Q: The target is single-stranded DNA-binding protein, with this sequence: MSFWTTSTGEVVAQEKEFDMGGGKSQPIPEGTRAVSFVEEAKETEYNGERYYNLKWKVATGDYKNRVTFQKVRAFDSNPAKRDKALKMLMAINMNCGGKLHQLETAPTDMDLMTNICNKPMMVEYAVWEMEGRDPGNWIKAVSSAKGAASKPAAQKPVAASPSEPPMDFDDDIPF

The starting design is a 63-residue minibinder: GEEVRSDLEEFAERRRRHQKRIVRLMMEENPGATVEELERIAASFAAFDSAEDFLDAYREVVA

Predicted starting complex, target first:
């Protein structure tokens, strides 16, 4: 029996093309709200960009254990992008009962670990698409996990449309 | 467990593990610190709900 004989007894065809298959899981559907938590958070630098990289994990429900990475661009040179990053980080902090707002300087990795990790909150997921890549998720909004009807403090009259790319999501996806 | 575990129990276990990891890091970064000194530092962390919550985690680490 040849080395090239498969488990069905067939000899592997001499072809140059092969696809391993096994495609990625479908993204969490647009607009899904799921209780989630930051499992890890740390300052990261990639391609000259500095940001906080937050690893989110869904805590319960149909998408439990699904991971989404969020870039919080708190050091972006574009002030509108930086302002949104700061507001997002503050909302995460406040939902965790964190004390990052008491710091005068940028949170360190230890500050993030001790203040915003492993605390549940409600997270709204959106879908993004990038040319040449499979669709993925981004973190559209955070709010209190207490009571599903909890209203965001921002009074969502200005929520971004689902078709817009996220402020914190650029062409560089290092993961 | 003995019964169907809930997502809340899973979270509580995750929270305890996280708290203990923080305690170990605090002890490594503050050698010779008393438990009272560590408690004061921990008061600045959201990971602990209270001084007693910190002390419970501390006792598990040193046991």
């Amino acid at each position: 029996m040849s080395f090239w004989t498969t488990s069905t007894g067939e000899v592997v065809a001499q072809e140059k093309e092969f696809d391993m298959g096994g495609g990625k899981s479908q993204p969490i559907p647009e607009g899904t709200r799921a209780v989630s938590f930051v499992e890890e958070a740390k300052e990261t630098e990639y391609n000259g960009e500095r940001y906080y990289n937050l690893k989110w994990k869904v805590a319960t429900g149909d998408y439990k254990n699904r991971v989404t990475f969020q870039k919080v661009r708190a050091f972006d040179s574009n002030p509108a992008k930086r302002d949104k990053a700061l507001k997002m980080l503050m909302a995460i902090n406040m939902n965790c009962g964190g004390k990052l707002h008491q710091l005068e300087t940028a949170p360190t990795d230890m500050d993030l670990m001790t203040n915003i990790c492993n605390k549940p909150m409600m997270v709204e997921y959106a879908v993004w698409e990038m040319e040449g890549r499979d669709p993925g998720n981004w973190i559209k909004a955070v709010s209190s996990a207490k009571g599903a009807a909890s209203k965001p403090a921002a009074q969502k009259p200005v929520a971004a449309s689902p078709s817009e790319p996220p402020m914190d999501f650029d062409d560089d996806i290092p993961f | 467990g003995e019964e169907v575990r809930s997502d809340l129990e899973e979270f509580a276990e995750r929270r305890r593990r996280h708290q203990k990891r923080i305690v170990r890091l605090m002890m490594e970064e503050n050698p010779g610190a008393t438990v009272e000194e560590l408690e004061r530092i921990a008061a600045s962390f959201a990971a602990f709900d209270s001084a007693e919550d910190f002390l419970d985690a501390y006792r598990e680490v040193v046991a």

A: All structures and effects on binding described here are computed predictions, not laboratory measurements.

Q: The first variant is E3→V/S44→T. Binder E3, in a loop, has no lasting target contact, and S44, in helix 2, grazes target K99 and N115. What would you expect the pair to do to binding?

A: Probably strengthen it, so this variant becomes the template, the best design so far, on which further substitutions are made. V3 brushes target T60, and T44 keeps the serine's light contacts. Such small differences don't explain the predicted gain, and neither substitution can be credited alone.

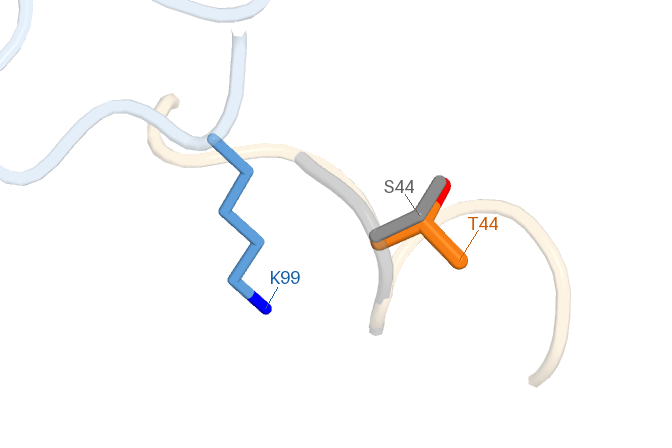
S44→T near target K99, with the old side chain gray, the new one orange and the target blue. The close-ups each come from a single predicted structure, whose polar contacts are dashed; some don't hold up in repeat predictions, and the text doesn't count them.

Q: Binder R15, in helix 1, rests against target K119, bringing two positive charges together. Does R15→E give better affinity than the template has?

A: No, predicted affinity is poorer, so R15 stays. The glutamate only skims target N118 and K119 and forms no salt bridge. Reversing a charge helps little unless the groups meet, and the shorter side chain probably gives up contact without replacing it.

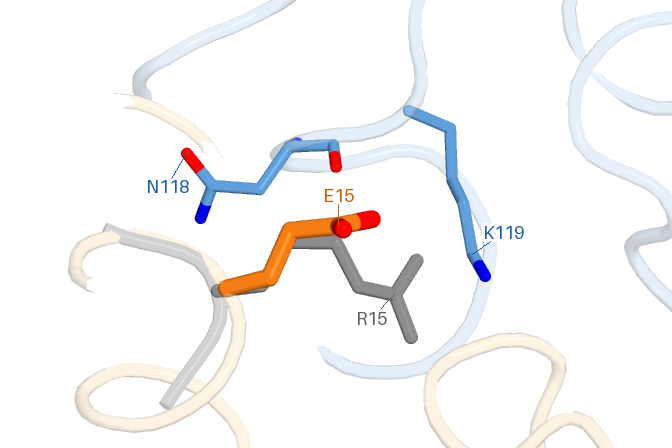
R15→E with target N118 and K119.

Q: Binder L25, further along helix 1, lies against target M110 and M113. Is binding preserved, improved or reduced after L25→A?

A: Reduced, in the prediction, and the template keeps L25. Alanine still meets M110 but no longer reaches M113. Leucine's larger nonpolar side chain seems to be useful because it covers both methionines at once.

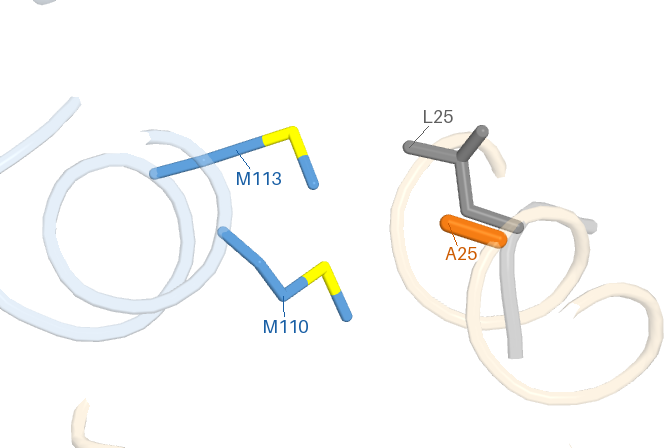
L25→A with target M110 and M113.

Q: Binder E29, also in helix 1, makes no consistent contact with the target. Should I prioritize E29→Q when choosing binders to make?

A: Yes, predicted binding rises, and Q29 joins the template. The glutamine makes glancing contact with target M110. A neutral amide may sit more comfortably than a carboxylate beside that hydrophobic residue, though so faint a contact is a thin explanation.

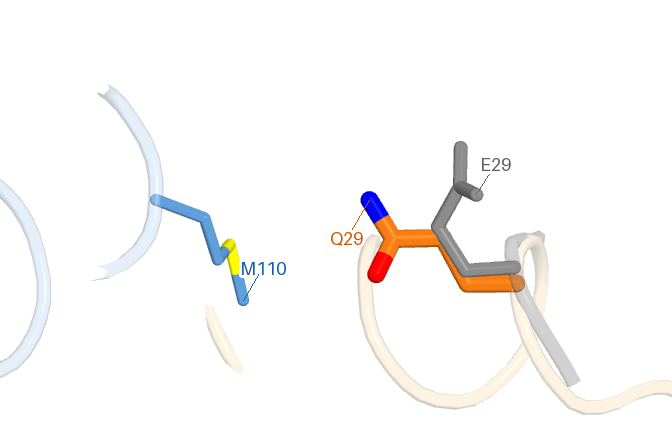
E29→Q beside target M110.

Q: Binder R15 sits near target K119, and binder F45, in the loop after helix 2, leans on target T114. Is R15→W/F45→D a good or bad idea for binding?

A: A bad idea: predicted binding drops sharply, and neither substitution is kept. The binder can't be placed reliably on the target, so there are no new contacts to interpret. Tryptophan's bulk, the replacement of an aromatic ring by a charge, or both could be responsible.

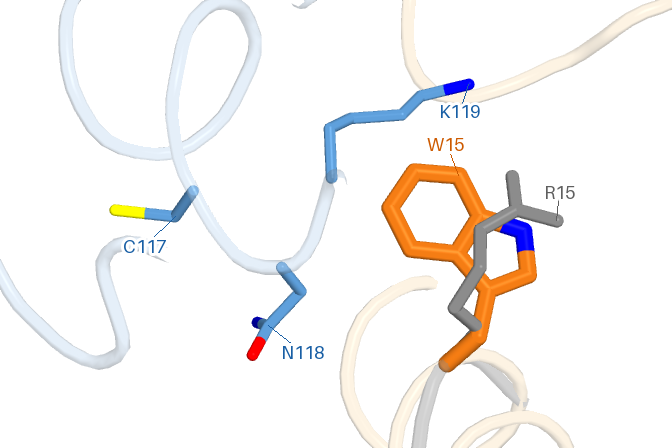
R15→W with target C117, N118 and K119.

Q: Binder I22, in helix 1, also rests on target T114. What would you expect I22→L to do to binding strength?

A: Probably weaken it a great deal, so I22 stays. Leucine contacts target M113 as well as T114, but binder L25 loses its contact with target M110. Isoleucine branches closer to the backbone than leucine does, and moving that branch may change how this stretch of helix seats itself.

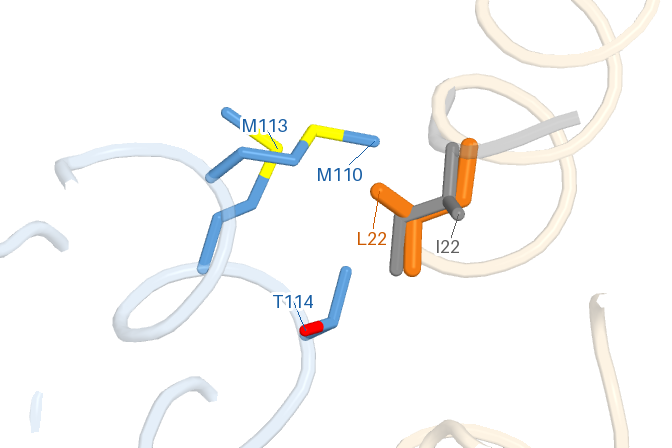
I22→L with target M110, M113 and T114.

Q: In helix 1, binder R14 forms a salt bridge with target E39 and lies against F37 and N118, near the positive K57. Binder H18 nestles against target M113 and N118, hydrogen bonding to N118 and the M113 backbone. Does R14→S/H18→F give better affinity than the template?

A: No, predicted affinity is far poorer, and the template stands. No dependable bound arrangement emerges. Serine can't make arginine's salt bridge, and phenylalanine can't make histidine's hydrogen bonds, but this variant doesn't separate the two effects.

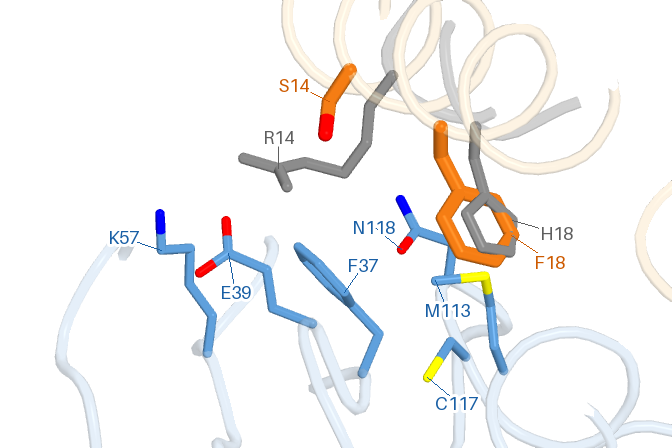
R14→S/H18→F with target F37, E39, K57, M113, C117 and N118.

Q: Binder E10, in helix 1, forms a salt bridge with target K64. Does E10→S preserve, improve or reduce binding?

A: It greatly reduces predicted binding, so E10 is retained. Serine has no stable target contact. Binder D7 also loses its hydrogen bond to target T60 and its close fit against T60 and K64, although binder I22 gains contact with target M113. The salt bridge may help hold this end of the helix in position.

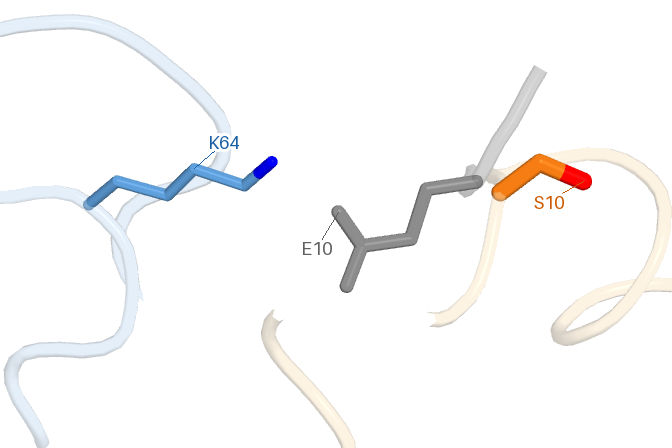
E10→S beside target K64.

Q: Binder H18 both fits against and hydrogen bonds to target M113 and N118. Should I prioritize H18→I?

A: No, deprioritize it; predicted binding falls steeply, and H18 stays. The binder's placement becomes too uncertain to read contacts from. Isoleucine has neither the flat ring nor the polar nitrogens of histidine, which suggests that hydrophobic bulk alone doesn't satisfy this site.

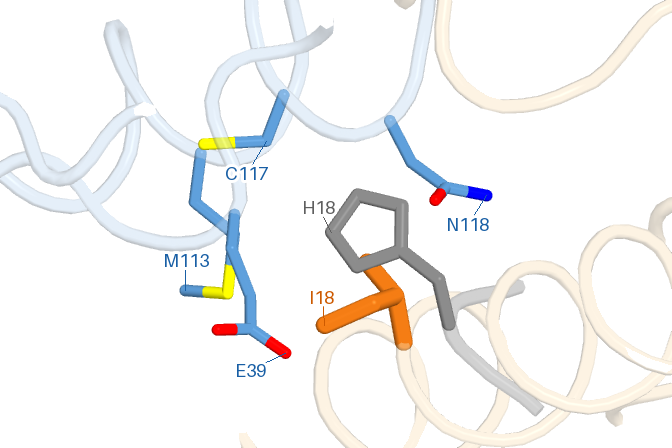
H18→I with target E39, M113, C117 and N118.

Q: Back in the loop, the ring of binder F45 lies on target T114. F45→L: good idea or bad?

A: Bad idea; modelled binding drops a long way, and the template keeps F45. Leucine still contacts T114, so the contacts alone don't explain the loss. A broad, flat ring may cover the threonine or support the loop in a way that a branched side chain can't.

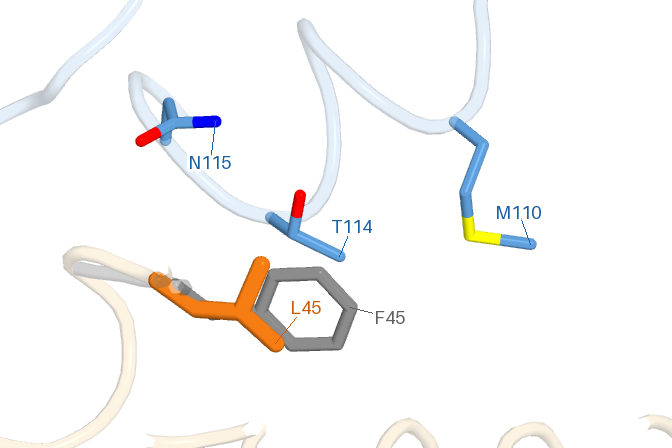
F45→L with target M110, T114 and N115.

Q: E10→Q replaces the binder's salt-bridge partner for target K64 with an amide of similar size. What effect on binding would you expect, if any?

A: Probably much weaker binding, so E10 remains. Glutamine hydrogen bonds to K64, and binder R21 and I22 gain contact with target M113, but these don't compensate. Since serine and glutamine both fare poorly, the negative charge appears to be what matters, beyond simply reaching the lysine.

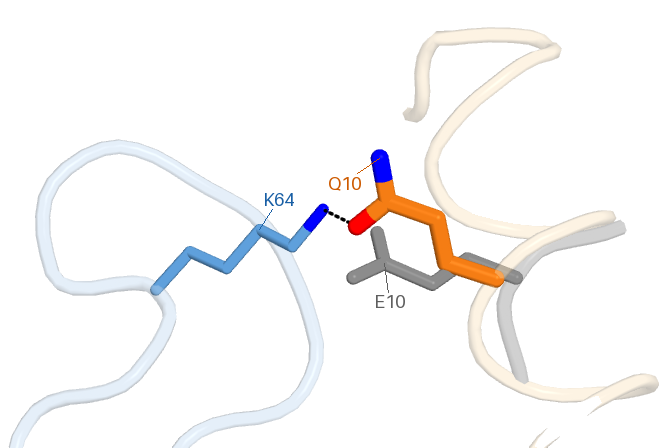
E10→Q beside target K64.

Q: Binder A46, in the loop, touches target N115, and its backbone hydrogen bonds to target K119 and the T114 backbone. Does A46→S give better affinity than the template?

A: Yes, predicted affinity is better, and S46 enters the template. Serine keeps those interactions and adds hydrogen bonds to the backbones of target C96 and K99, contact with G97, and a bond from its own backbone to N115. Its small hydroxyl probably satisfies polar backbone groups that alanine's methyl can't.

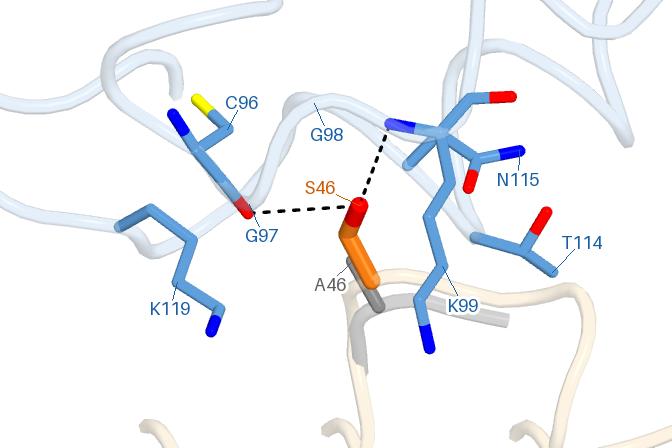
A46→S with target C96, G97, G98, K99, T114, N115 and K119.

Q: Binder R14 pairs with target E39 while lying along F37 and N118. Is binding preserved, improved or reduced following R14→N?

A: Heavily reduced, by prediction, so R14 stays. Asparagine makes no persistent target contact, and neighbouring binder R15 loses both its hydrogen bond to the target N118 backbone and its contact with K119. Arginine seems to supply a long stem to lie against F37 and a charged tip for E39.

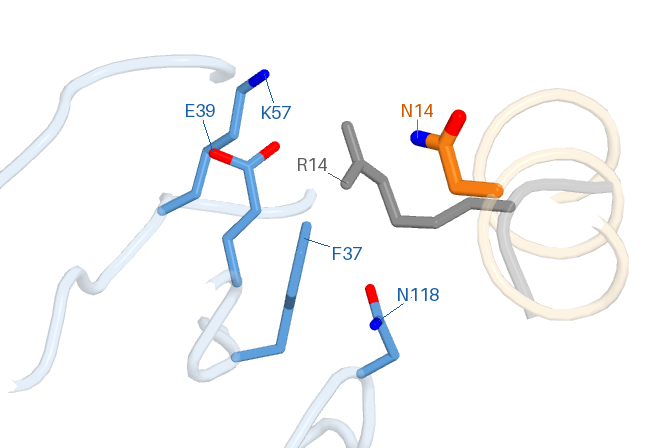
R14→N with target F37, E39, K57 and N118.

Q: F45→Y adds a hydroxyl to the binder ring that sits on target T114. Should I prioritize it?

A: There's no particular reason to; predicted binding is about unchanged, and the template keeps F45. Tyrosine rests on T114 too. Set beside the leucine result, this suggests that the aromatic ring is the useful feature and the hydroxyl is merely tolerated.

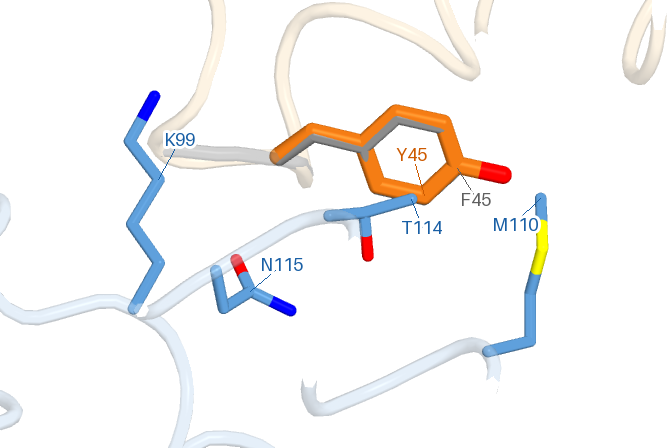
F45→Y with target K99, M110, T114 and N115.

Q: And F45→S, which puts a small polar side chain where the binder meets target T114: good or bad idea?

A: Bad, with a large drop in predicted binding, so it isn't adopted. Serine only brushes target K99, T114 and N115. It is probably too small to cover the surface that either aromatic ring does.

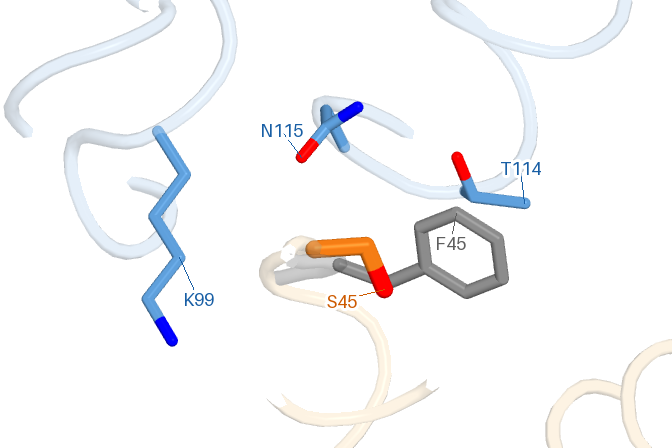
F45→S with target K99, T114 and N115.

Q: R14→D reverses the charge of the binder residue that contacts target F37, E39 and N118 and sits near K57. What would you expect that to do?

A: Probably weaken binding severely, leaving the template as it is. Aspartate just grazes N118 and makes no salt bridge with K57, while binder R15 again loses its bond to the target N118 backbone and its contact with K119. As with asparagine, short reach is a likely cause, and repulsion from E39 may add to it.

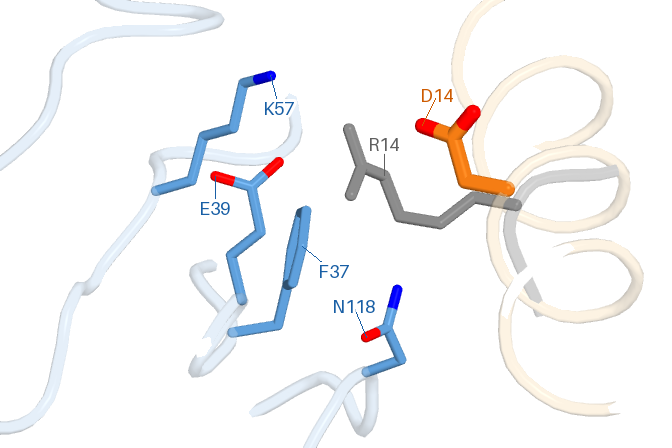
R14→D with target F37, E39, K57 and N118.

Q: In the current template, binder R15 lies against target N118 and K119 and hydrogen bonds to the N118 backbone. Does R15→N give better affinity?

A: No, predicted affinity is about equal, and R15 stays. Asparagine makes its own hydrogen bond to N118, binder H18 loses its bond to that residue, and binder I22 gains contact with target M113. These changes may roughly cancel. Position 15 apparently needs no positive charge, and glutamate may have suffered because it engaged the target so loosely.

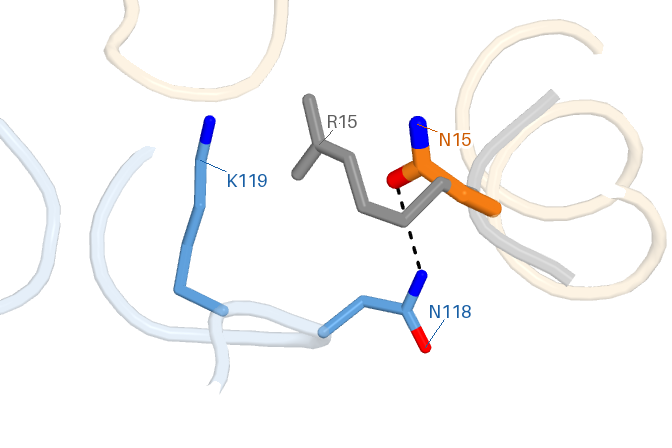
R15→N with target N118 and K119.

Q: Binder I22 still rests on target T114. With S46 now in the template, is binding preserved, improved or reduced after I22→L?

A: Strongly reduced again in the prediction, so I22 is kept. This time there is no trustworthy bound structure to inspect. The same outcome on two templates supports the idea that this position depends on isoleucine's shape as well as its hydrophobicity.

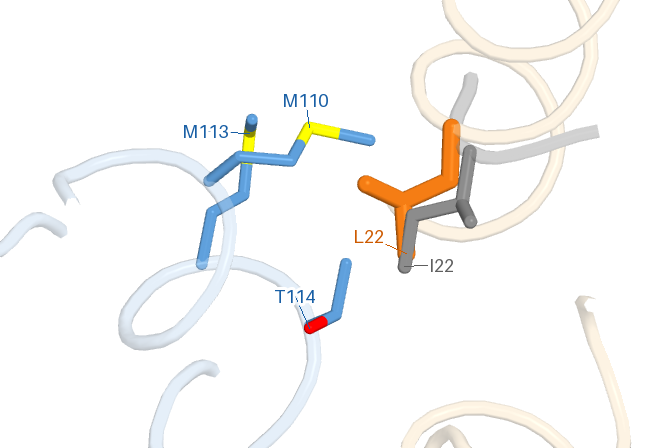
I22→L with target M110, M113 and T114.

Q: Binder F45 leans on target T114, while binder S46 hydrogen bonds to target C96, K99, T114, N115 and K119. Should I prioritize F45→Y/S46→A?

A: No, predicted binding falls sharply, and neither substitution is kept. Tyrosine contacts target M110 as well as T114, but alanine loses the bonds to C96, K99 and N115 and the contact with G97. Because F45→Y alone changes little, losing the serine is the likelier cause, although the two substitutions may interact.

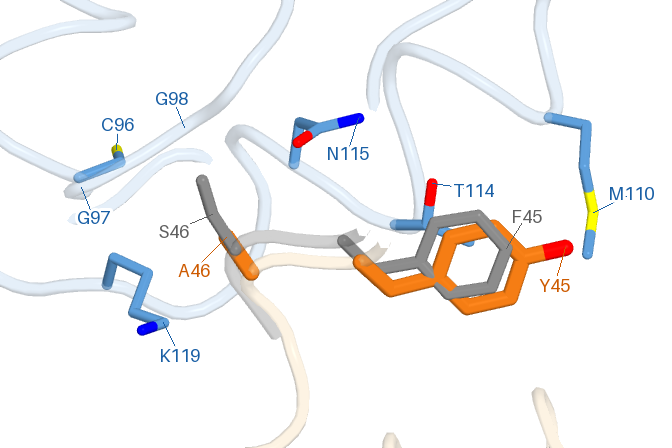
F45→Y/S46→A with target C96, G97, G98, M110, T114, N115 and K119.

Q: Which design comes out best overall?

A: The one carrying E3→V/E29→Q/S44→T/A46→S. It is predicted to bind far better than the starting design, and its interface is modelled with confidence. Its sequence is: GEVVRSDLEEFAERRRRHQKRIVRLMMEQNPGATVEELERIAATFSAFDSAEDFLDAYREVVA

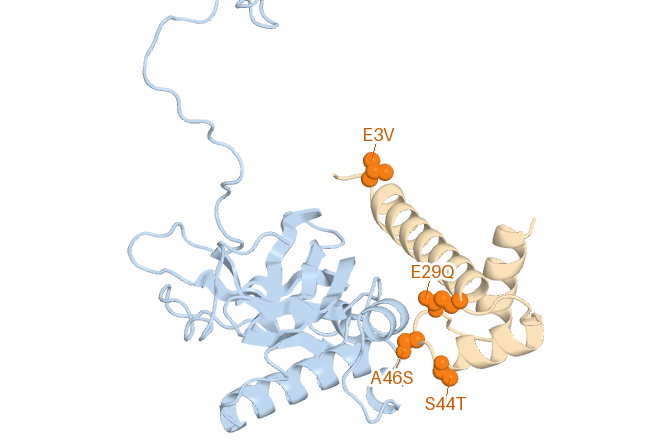
The final complex, with the target pale blue, the binder pale orange and the side chains that differ from the start as orange spheres.

Q: What does this target want from a binder?

A: Along binder helix 1, the predictions favor charged groups at one end, a polar ring in the middle and nonpolar side chains beyond. That means a negative E10 for target K64, a long, positive R14 for target E39 and F37, and H18 to hydrogen bond with target N118 and the M113 backbone. Binder I22 then fits target T114, and binder L25 spans target M110 and M113. Binder position 15 accepts arginine or asparagine, and neutral glutamine is preferred to glutamate at 29.

In the binder's loop, they favor an aromatic ring at 45 against target T114, and serine at 46 to reach the backbone of target C96 and K99. Binder V3 and T44 are supported only as a pair. Binder D7, F11, A43, A47 and D49 also contact the target, but their preferences are untested.

The predictions argue against neutralizing binder E10, shortening R14 or L25, putting glutamate at 15, making H18 nonpolar or removing the ring at 45. Even substitutions that look conservative, such as E10→Q and I22→L, carry large predicted costs where this target seems to require a particular charge or shape.